# Side-chain requirements of a minibinder for a grass histidine-containing phosphotransfer protein

The target, a histidine-containing phosphotransfer protein from Poaceae, had the sequence: MDAANQLTALLNNMFATGLLDEQFQQLQMLQDPSAPDFVSEVVTLFCQDGERIIGELAKLLEKPTVDFDRVDAFVHQLKGSSASVGAQKVKNTCVQFREVCQLKSRDGCLKTLDLVRTEFYDLRGKFQTMLQLEKHIQGFK

The starting minibinder, 81 residues long, had the sequence: PSRRKLRELAEELLEVIREEGNEDLELYGEEVREIILESESIEEVKRRARDMRRRAAGAPGAYFKLVEISTRIIVFWIENQ

Co-folded model of the target and the binder:
Amino acid sequence: MDAANQLTALLNNMFATGLLDEQFQQLQMLQDPSAPDFVSEVVTLFCQDGERIIGELAKLLEKPTVDFDRVDAFVHQLKGSSASVGAQKVKNTCVQFREVCQLKSRDGCLKTLDLVRTEFYDLRGKFQTMLQLEKHIQGFK
Amino acid sequence: PSRRKLRELAEELLEVIREEGNEDLELYGEEVREIILESESIEEVKRRARDMRRRAAGAPGAYFKLVEISTRIIVFWIENQ
């Protein structure tokens, strides 16, 4: 019961602060006894892929000549996965990132990368807590 | 759901796949169509969509688009029963 209350409070906070949107509720709707690990599977892959993408973006933006087409491709990937899991803040910052990338602004991309990194790692930490609470609940049943 | 509505959904989602322009995702277009048109229950839709997504796990761009597509198929079934 305490883990269930903590999970509810965490999710309510993530929705209230705009970190998650209604697409995440749709993911939860797909989870049932026949697919009990669906949300955990999606969230785990999202965090792994997001870490990889942020790392690749940092490498591209460190170069003296920035390949903005490659930057845009990675940001598009992160935007897409964020939309799919309902990561509203990260998705919105990716929209801004693509705009500054289209302007070929290295400084704009670096500033937006810092913002998306901050938002992503905040989300990742909360997702890790969510998964730990889910495991506790499933482990006691 | 009616056969006409299912065909409309399939056409819409195949266009989503085409517009994404992701070669890994395009491999799943026929399977998406088959799930929509051939499944006889929401349980079958969920199972087939899950199996499809798990095969795409090594291609994250395709995987996450298939999560979105799966959700739209399942919501459609719920809303049109």
């Amino acid at each position: 019961m305490d883990a269930a209350n903590q999970l509810t409070a965490l999710l309510n906070n993530m929705f209230a602060t705009g970190l998650l949107d209604e697409q995440f509720q749709q993911l939860q709707m797909l989870q049932d006894p026949s697919a009990p690990d669906f949300v955990s599977e999606v969230v785990t892959l999202f965090c792994q892929d997001g870490e990889r993408i942020i790392g690749e973006l940092a490498k591209l933006l460190e170069k003296p000549t920035v390949d903005f087409d490659r930057v845009d491709a990675f940001v598009h990937q992160l935007k897409g996965s964020s939309a799919s899991v309902g990561a509203q803040k990260v998705k919105n910052t990716c929209v801004q990132f693509r705009e500054v990338c289209q302007l070929k602004s290295r400084d704009g991309c670096l500033k937006t990368l810092d913002l998306v990194r901050t938002e992503f790692y905040d989300l990742r930490g909360k997702f890790q807590t969510m998964l730990q609470l889910e495991k506790h609940i499933q482990g006691f049943k | 759901p009616s056969r006409r509505k299912l065909r409309e959904l399939a056409e819409e989602l195949l266009e989503v796949i085409r517009e994404e322009g992701n070669e890994d995702l395009e491999l799943y277009g026929e399977e998406v169509r088959e799930i929509i048109l051939e499944s006889e229950s929401i349980e079958e839709v969920k199972r087939r969509a899950r199996d499809m997504r798990r095969r795409a796990a090594g291609a994250p761009g395709a995987y996450f688009k298939l999560v979105e597509i799966s959700t739209r198929i399942i919501v459609f079934w719920i809303e049109n029963q």

The site on the target was largely helical. Its nonpolar residues, including Leu30, Phe38, Val42, Leu45 and Phe46, were accompanied by polar ones such as Gln23, Gln26 and Ser84, the acidic Glu41 and Asp49, and a loop bearing Asp32, Ser34 and Ala35. The binder faced this surface with its third and fourth helices. All structures and effects on binding were computed by a structure prediction model rather than measured.

## 1. Tyr63 to Val

Replacing Tyr63, in the binder's fourth helix, with Val decreased predicted affinity, and the starting design remained the baseline. The tyrosine had hydrogen-bonded to target Glu41 and rested against Val42 and Leu45. Valine retained only Leu45, probably because it was too short to span this surface.

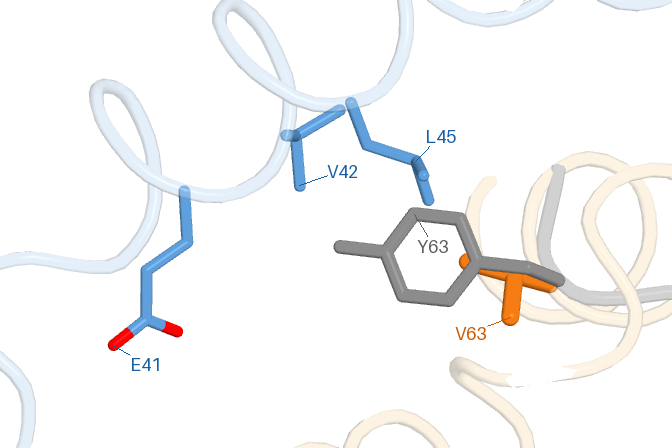
Binder Tyr63 to Val near Glu41, Val42 and Leu45, with the old side chain gray, the new one orange and target residues blue. Each close-up shows one of several predicted models, with close polar atoms joined by dashes; the text counts only contacts that most of the models share.

## 2. Ile74 to Glu

The Ile74 to Glu mutant ranked better and became the baseline. Both side chains lay against target Leu30 from the fourth helix. Elsewhere, binder Lys46 gained a hydrogen bond to the Leu30 backbone, while binder Tyr63 lost its bond to target Glu41. This exchange did not clearly explain the improvement.

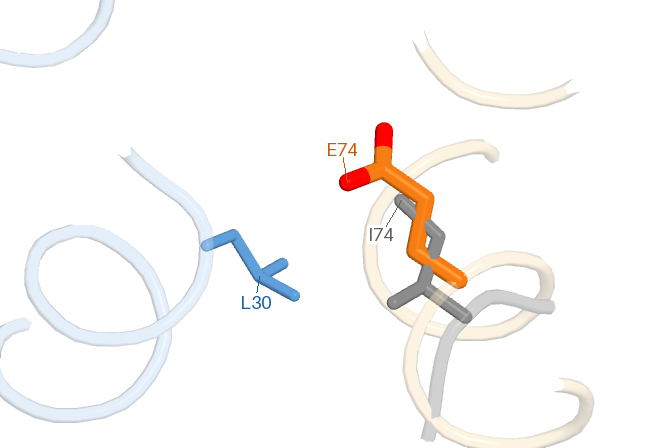
Binder Ile74 to Glu beside target Leu30.

## 3. Thr71 to Ser

Changing Thr71 to Ser in the fourth helix was disfavored by the calculation, and the replacement was dropped. Threonine had fitted against target Gln26 and Leu30, whereas serine only grazed them. Since both residues carry a hydroxyl, the missing methyl group was the likely cause.

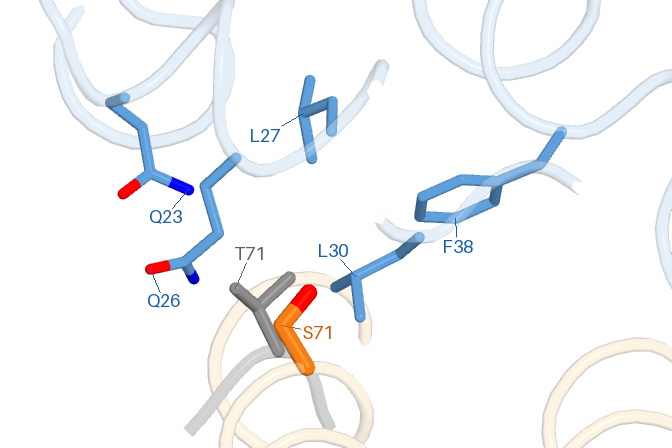
Binder Thr71 to Ser among target Gln23, Gln26, Leu27, Leu30 and Phe38.

## 4. Tyr63 to Leu

With Tyr63 changed to Leu, the design ranked far worse than the baseline. Like valine, leucine reached target Leu45 but not Val42; binder Arg54 also lost its salt bridge to target Asp37. Neither aliphatic residue appeared to supply the length and flat face of tyrosine, which was kept.

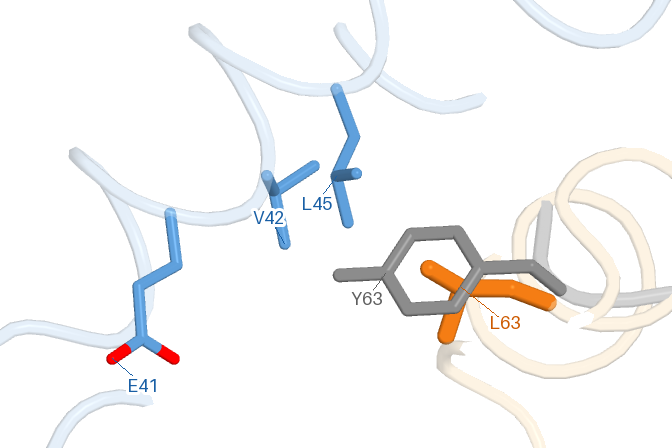
Binder Tyr63 to Leu with target Glu41, Val42 and Leu45.

## 5. Arg50 to Val

Replacement of Arg50 with Val, in the third helix, left predicted affinity about the same and was not adopted. A hydrogen bond to the backbone of target Ser34 gave way to nonpolar contact with Ala35, and binder Arg54 lost its pairing with target Asp37. The new packing may have offset the polar losses.

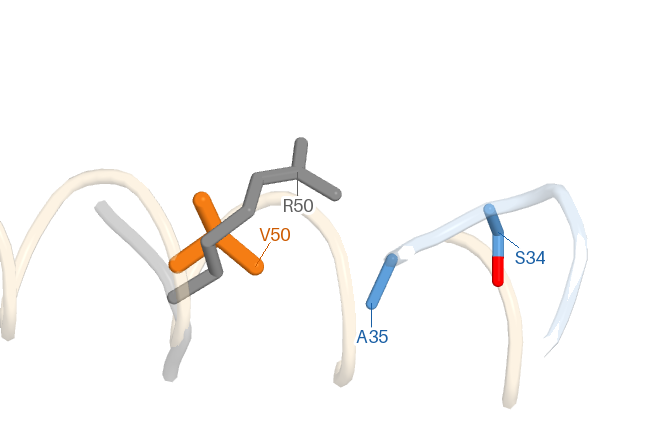
Binder Arg50 to Val beside target Ser34 and Ala35.

## 6. Pro60 to Asp

The Pro60 to Asp mutant ranked worse, so proline stayed in the fourth helix. Proline had leaned on target Asp49, while aspartate formed a salt bridge with target Arg52. Target Ser84 also gained a hydrogen bond from binder Glu68 but lost its packing with binder Phe64. That shift, or repulsion from Asp49, may have outweighed the new bonds.

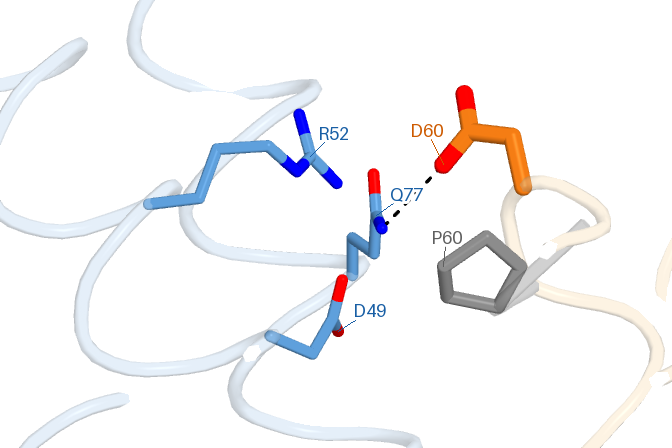
Binder Pro60 to Asp with target Asp49, Arg52 and Gln77.

## 7. Arg54 to Val

Exchanging Arg54 for Val in the third helix made little difference to the ranking, and the baseline stood. Salt bridges to target Asp37 and Glu41 disappeared, and valine found no lasting partner. Neighbors may have compensated: binder Arg53 paired with Glu41, and binder Tyr63 traded its contact with target Val42 for packing and a hydrogen bond with Glu41.

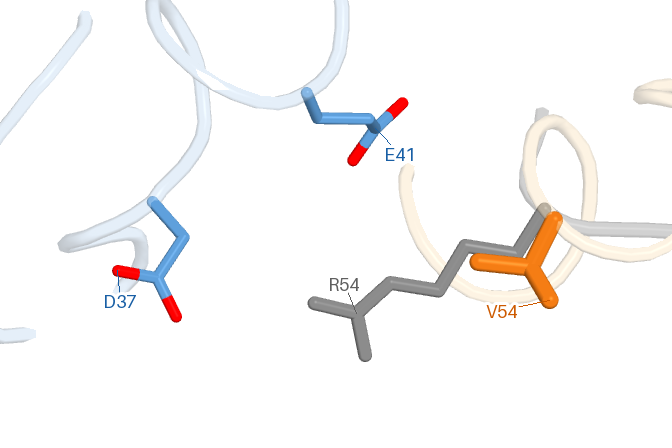
Binder Arg54 to Val near target Asp37 and Glu41.

## 8. Arg53 to Ile

When Arg53 in the third helix was replaced with Ile, predicted affinity increased greatly, and this mutant, which also carried Glu74, became the baseline. Both residues contacted target Phe38, but a compact nonpolar side chain plausibly suited the ring better.

Nearby rearrangements may also have contributed. Binder Arg50 gained a salt bridge to target Asp32 and a hydrogen bond to the Leu30 backbone. Binder Lys46 released Asp32 and moved its hydrogen bond from the backbone of target Leu30 to that of Met29, while binder Arg54 lost its bridge to target Asp37.

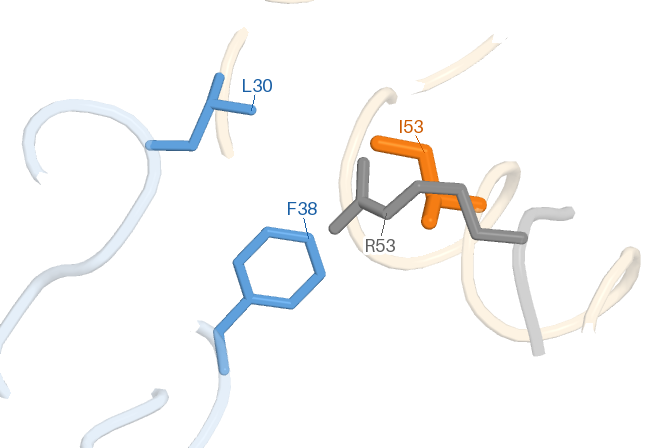
Binder Arg53 to Ile with target Leu30 and Phe38.

## 9. Ala57 to Tyr

The Ala57 to Tyr mutant ranked level with the baseline and was not carried forward. Alanine, in a binder loop, had scarcely reached target Leu45, and tyrosine settled against it. The added contact may have mattered little because binder Tyr63 and Phe64 already engaged that leucine.

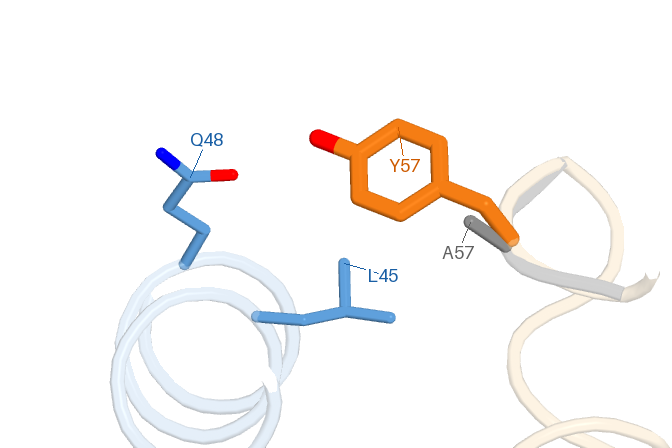
Binder Ala57 to Tyr near target Leu45 and Gln48.

## 10. Ser70 to Asp

Changing Ser70 to Asp in the fourth helix was strongly disfavored by the calculation, and serine was retained. Its close contact with target Leu30 became marginal with aspartate. Binder Lys46 lost its contacts with target Met29 and Leu30 and took over the Asp32 salt bridge from binder Arg50, which now lay against Leu30. A carboxylate was probably costly to accommodate beside this leucine.

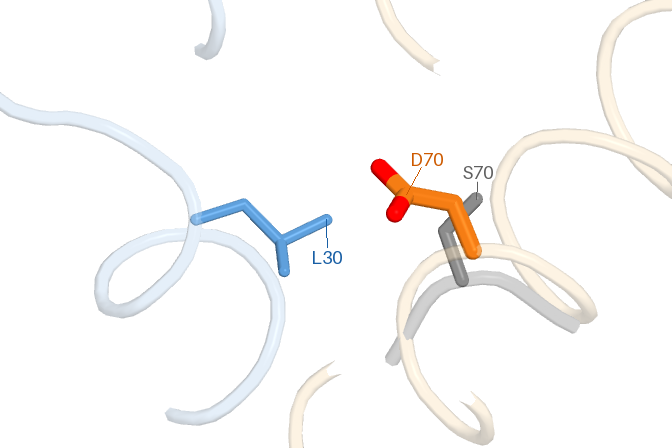
Binder Ser70 to Asp beside target Leu30.

## 11. Phe64 to Ile

Replacing Phe64 with Ile decreased predicted affinity, leaving the baseline in place. From the fourth helix, phenylalanine had contacted target Leu45, Phe46, Ser81, Ser84 and Val85, with a backbone hydrogen bond to Ser84. Isoleucine kept only Ser81. Binder Glu68 gained packing and a hydrogen bond with Ser84, apparently too little to replace the broad ring.

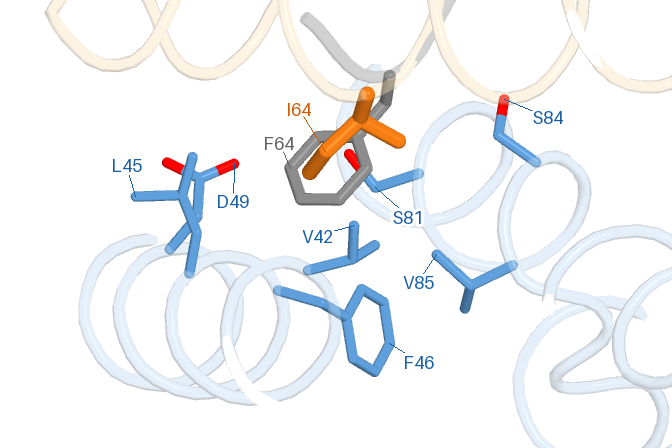
Binder Phe64 to Ile among target residues including Leu45, Phe46, Ser81, Ser84 and Val85.

## 12. Thr71 to Val

The Thr71 to Val replacement was essentially neutral in the calculation and was not kept. Valine preserved the packing with target Gln26 and Leu30 but lacked the hydrogen bond that threonine made to Gln23 in this baseline; binder Val67 also lost contact with target Val42. Together with the serine mutant, this suggested that branched bulk mattered more here than the hydroxyl.

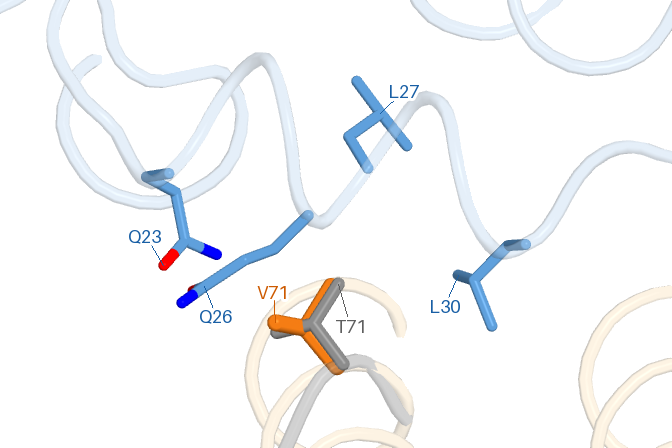
Binder Thr71 to Val with target Gln23, Gln26, Leu27 and Leu30.

## 13. Lys46 to Phe

With Lys46 in the third helix changed to Phe, predicted affinity hardly moved, and lysine stayed. The ring maintained contact with target Leu30 but could not hydrogen-bond to the Met29 backbone. Other gains and losses seemed to cancel: binder Thr71, Glu74 and Ile78 gained packing with target Gln23, Gln26 and Met29, respectively, while binder Val67 and Ser70 lost packing and Glu74 lost a hydrogen bond to the Leu30 backbone.

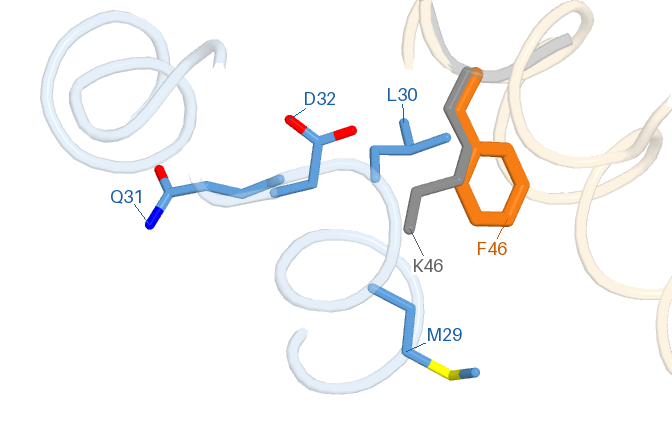
Binder Lys46 to Phe near target Met29, Leu30, Gln31 and Asp32.

## 14. Glu68 to Arg

The Glu68 to Arg mutant ranked about the same as the baseline and was set aside. Glutamate, in the fourth helix, had only brushed target Gln23 and Ser84, whereas arginine hydrogen-bonded to the former and rested on the latter. Loss of the contact between binder Val67 and target Val42 may have balanced these gains.

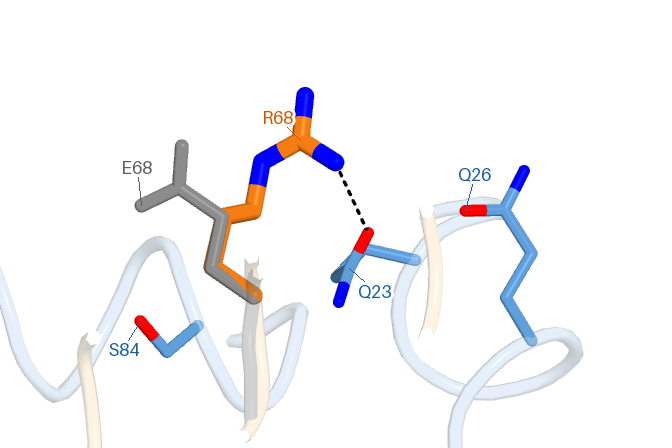
Binder Glu68 to Arg with target Gln23, Gln26 and Ser84.

## 15. Pro60 to Lys

Replacing Pro60 with Lys was neither favored nor disfavored, and the baseline was unchanged. Lysine kept the contact with target Asp49 and added Leu45, while binder Phe64 lost its packing with target Ser84. Because the aspartate mutant had shared that loss, its poorer ranking more likely reflected negative charge near Asp49 or the missing contact with it.

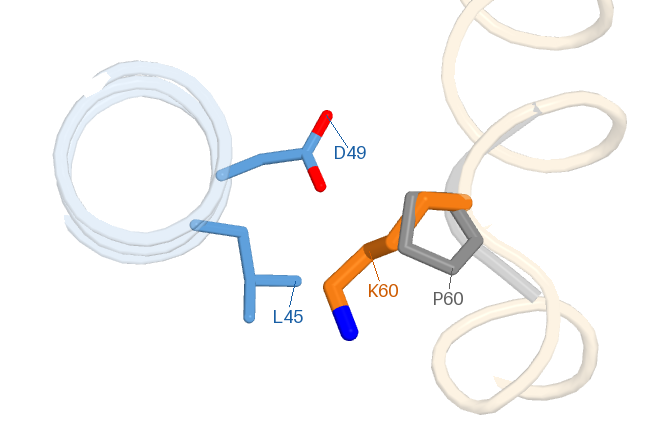
Binder Pro60 to Lys beside target Leu45 and Asp49.

## 16. Arg50 to Lys

Changing Arg50 to Lys left the ranking much as it was, so arginine remained. Lysine preserved the salt bridge to target Asp32, the hydrogen bond to the Leu30 backbone and the contacts with Ala35 and Phe38. It lost the Ser34 hydrogen bond and gained packing with Leu30, which binder Ser70 relinquished. Either long, positively charged side chain appeared adequate.

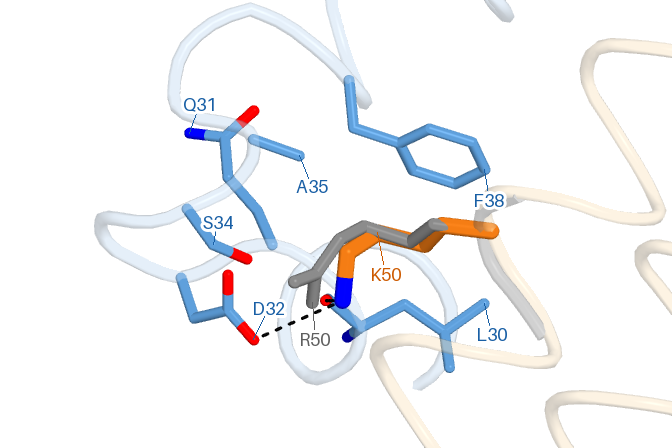
Binder Arg50 to Lys among target Leu30, Gln31, Asp32, Ser34, Ala35 and Phe38.

## The final design and the preferences of the target

The best design combined Ile74 to Glu with Arg53 to Ile. It ranked far better than the starting design, and its interface was predicted with confidence.

Its sequence was: PSRRKLRELAEELLEVIREEGNEDLELYGEEVREIILESESIEEVKRRARDMIRRAAGAPGAYFKLVEISTRIEVFWIENQ

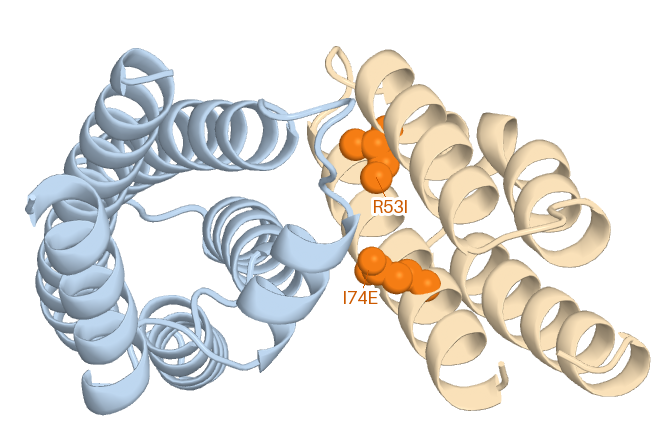
The final complex, with the target pale blue, the binder pale orange and the replaced side chains, Ile53 and Glu74, as orange spheres.

On the binder's fourth helix, the predictions favored aromatic residues at positions 63 and 64: tyrosine across target Val42 and Leu45, and phenylalanine against Leu45, Phe46, Ser81, Ser84 and Val85. Around target Leu30, they favored serine over aspartate at binder position 70, a branched threonine or valine at 71, and glutamate over isoleucine at 74, the last without a clear structural reason. On the third helix, isoleucine at 53 against target Phe38 gave the largest predicted gain.

Binder positions 46, 50, 54, 57 and 68 tolerated the single replacements tested, and an added contact did not by itself improve the ranking. The changes to avoid, according to the predictions, were aliphatic residues in place of the rings at 63 and 64, loss of bulk at 71, and aspartate at 60 near target Asp49 or at 70 beside target Leu30.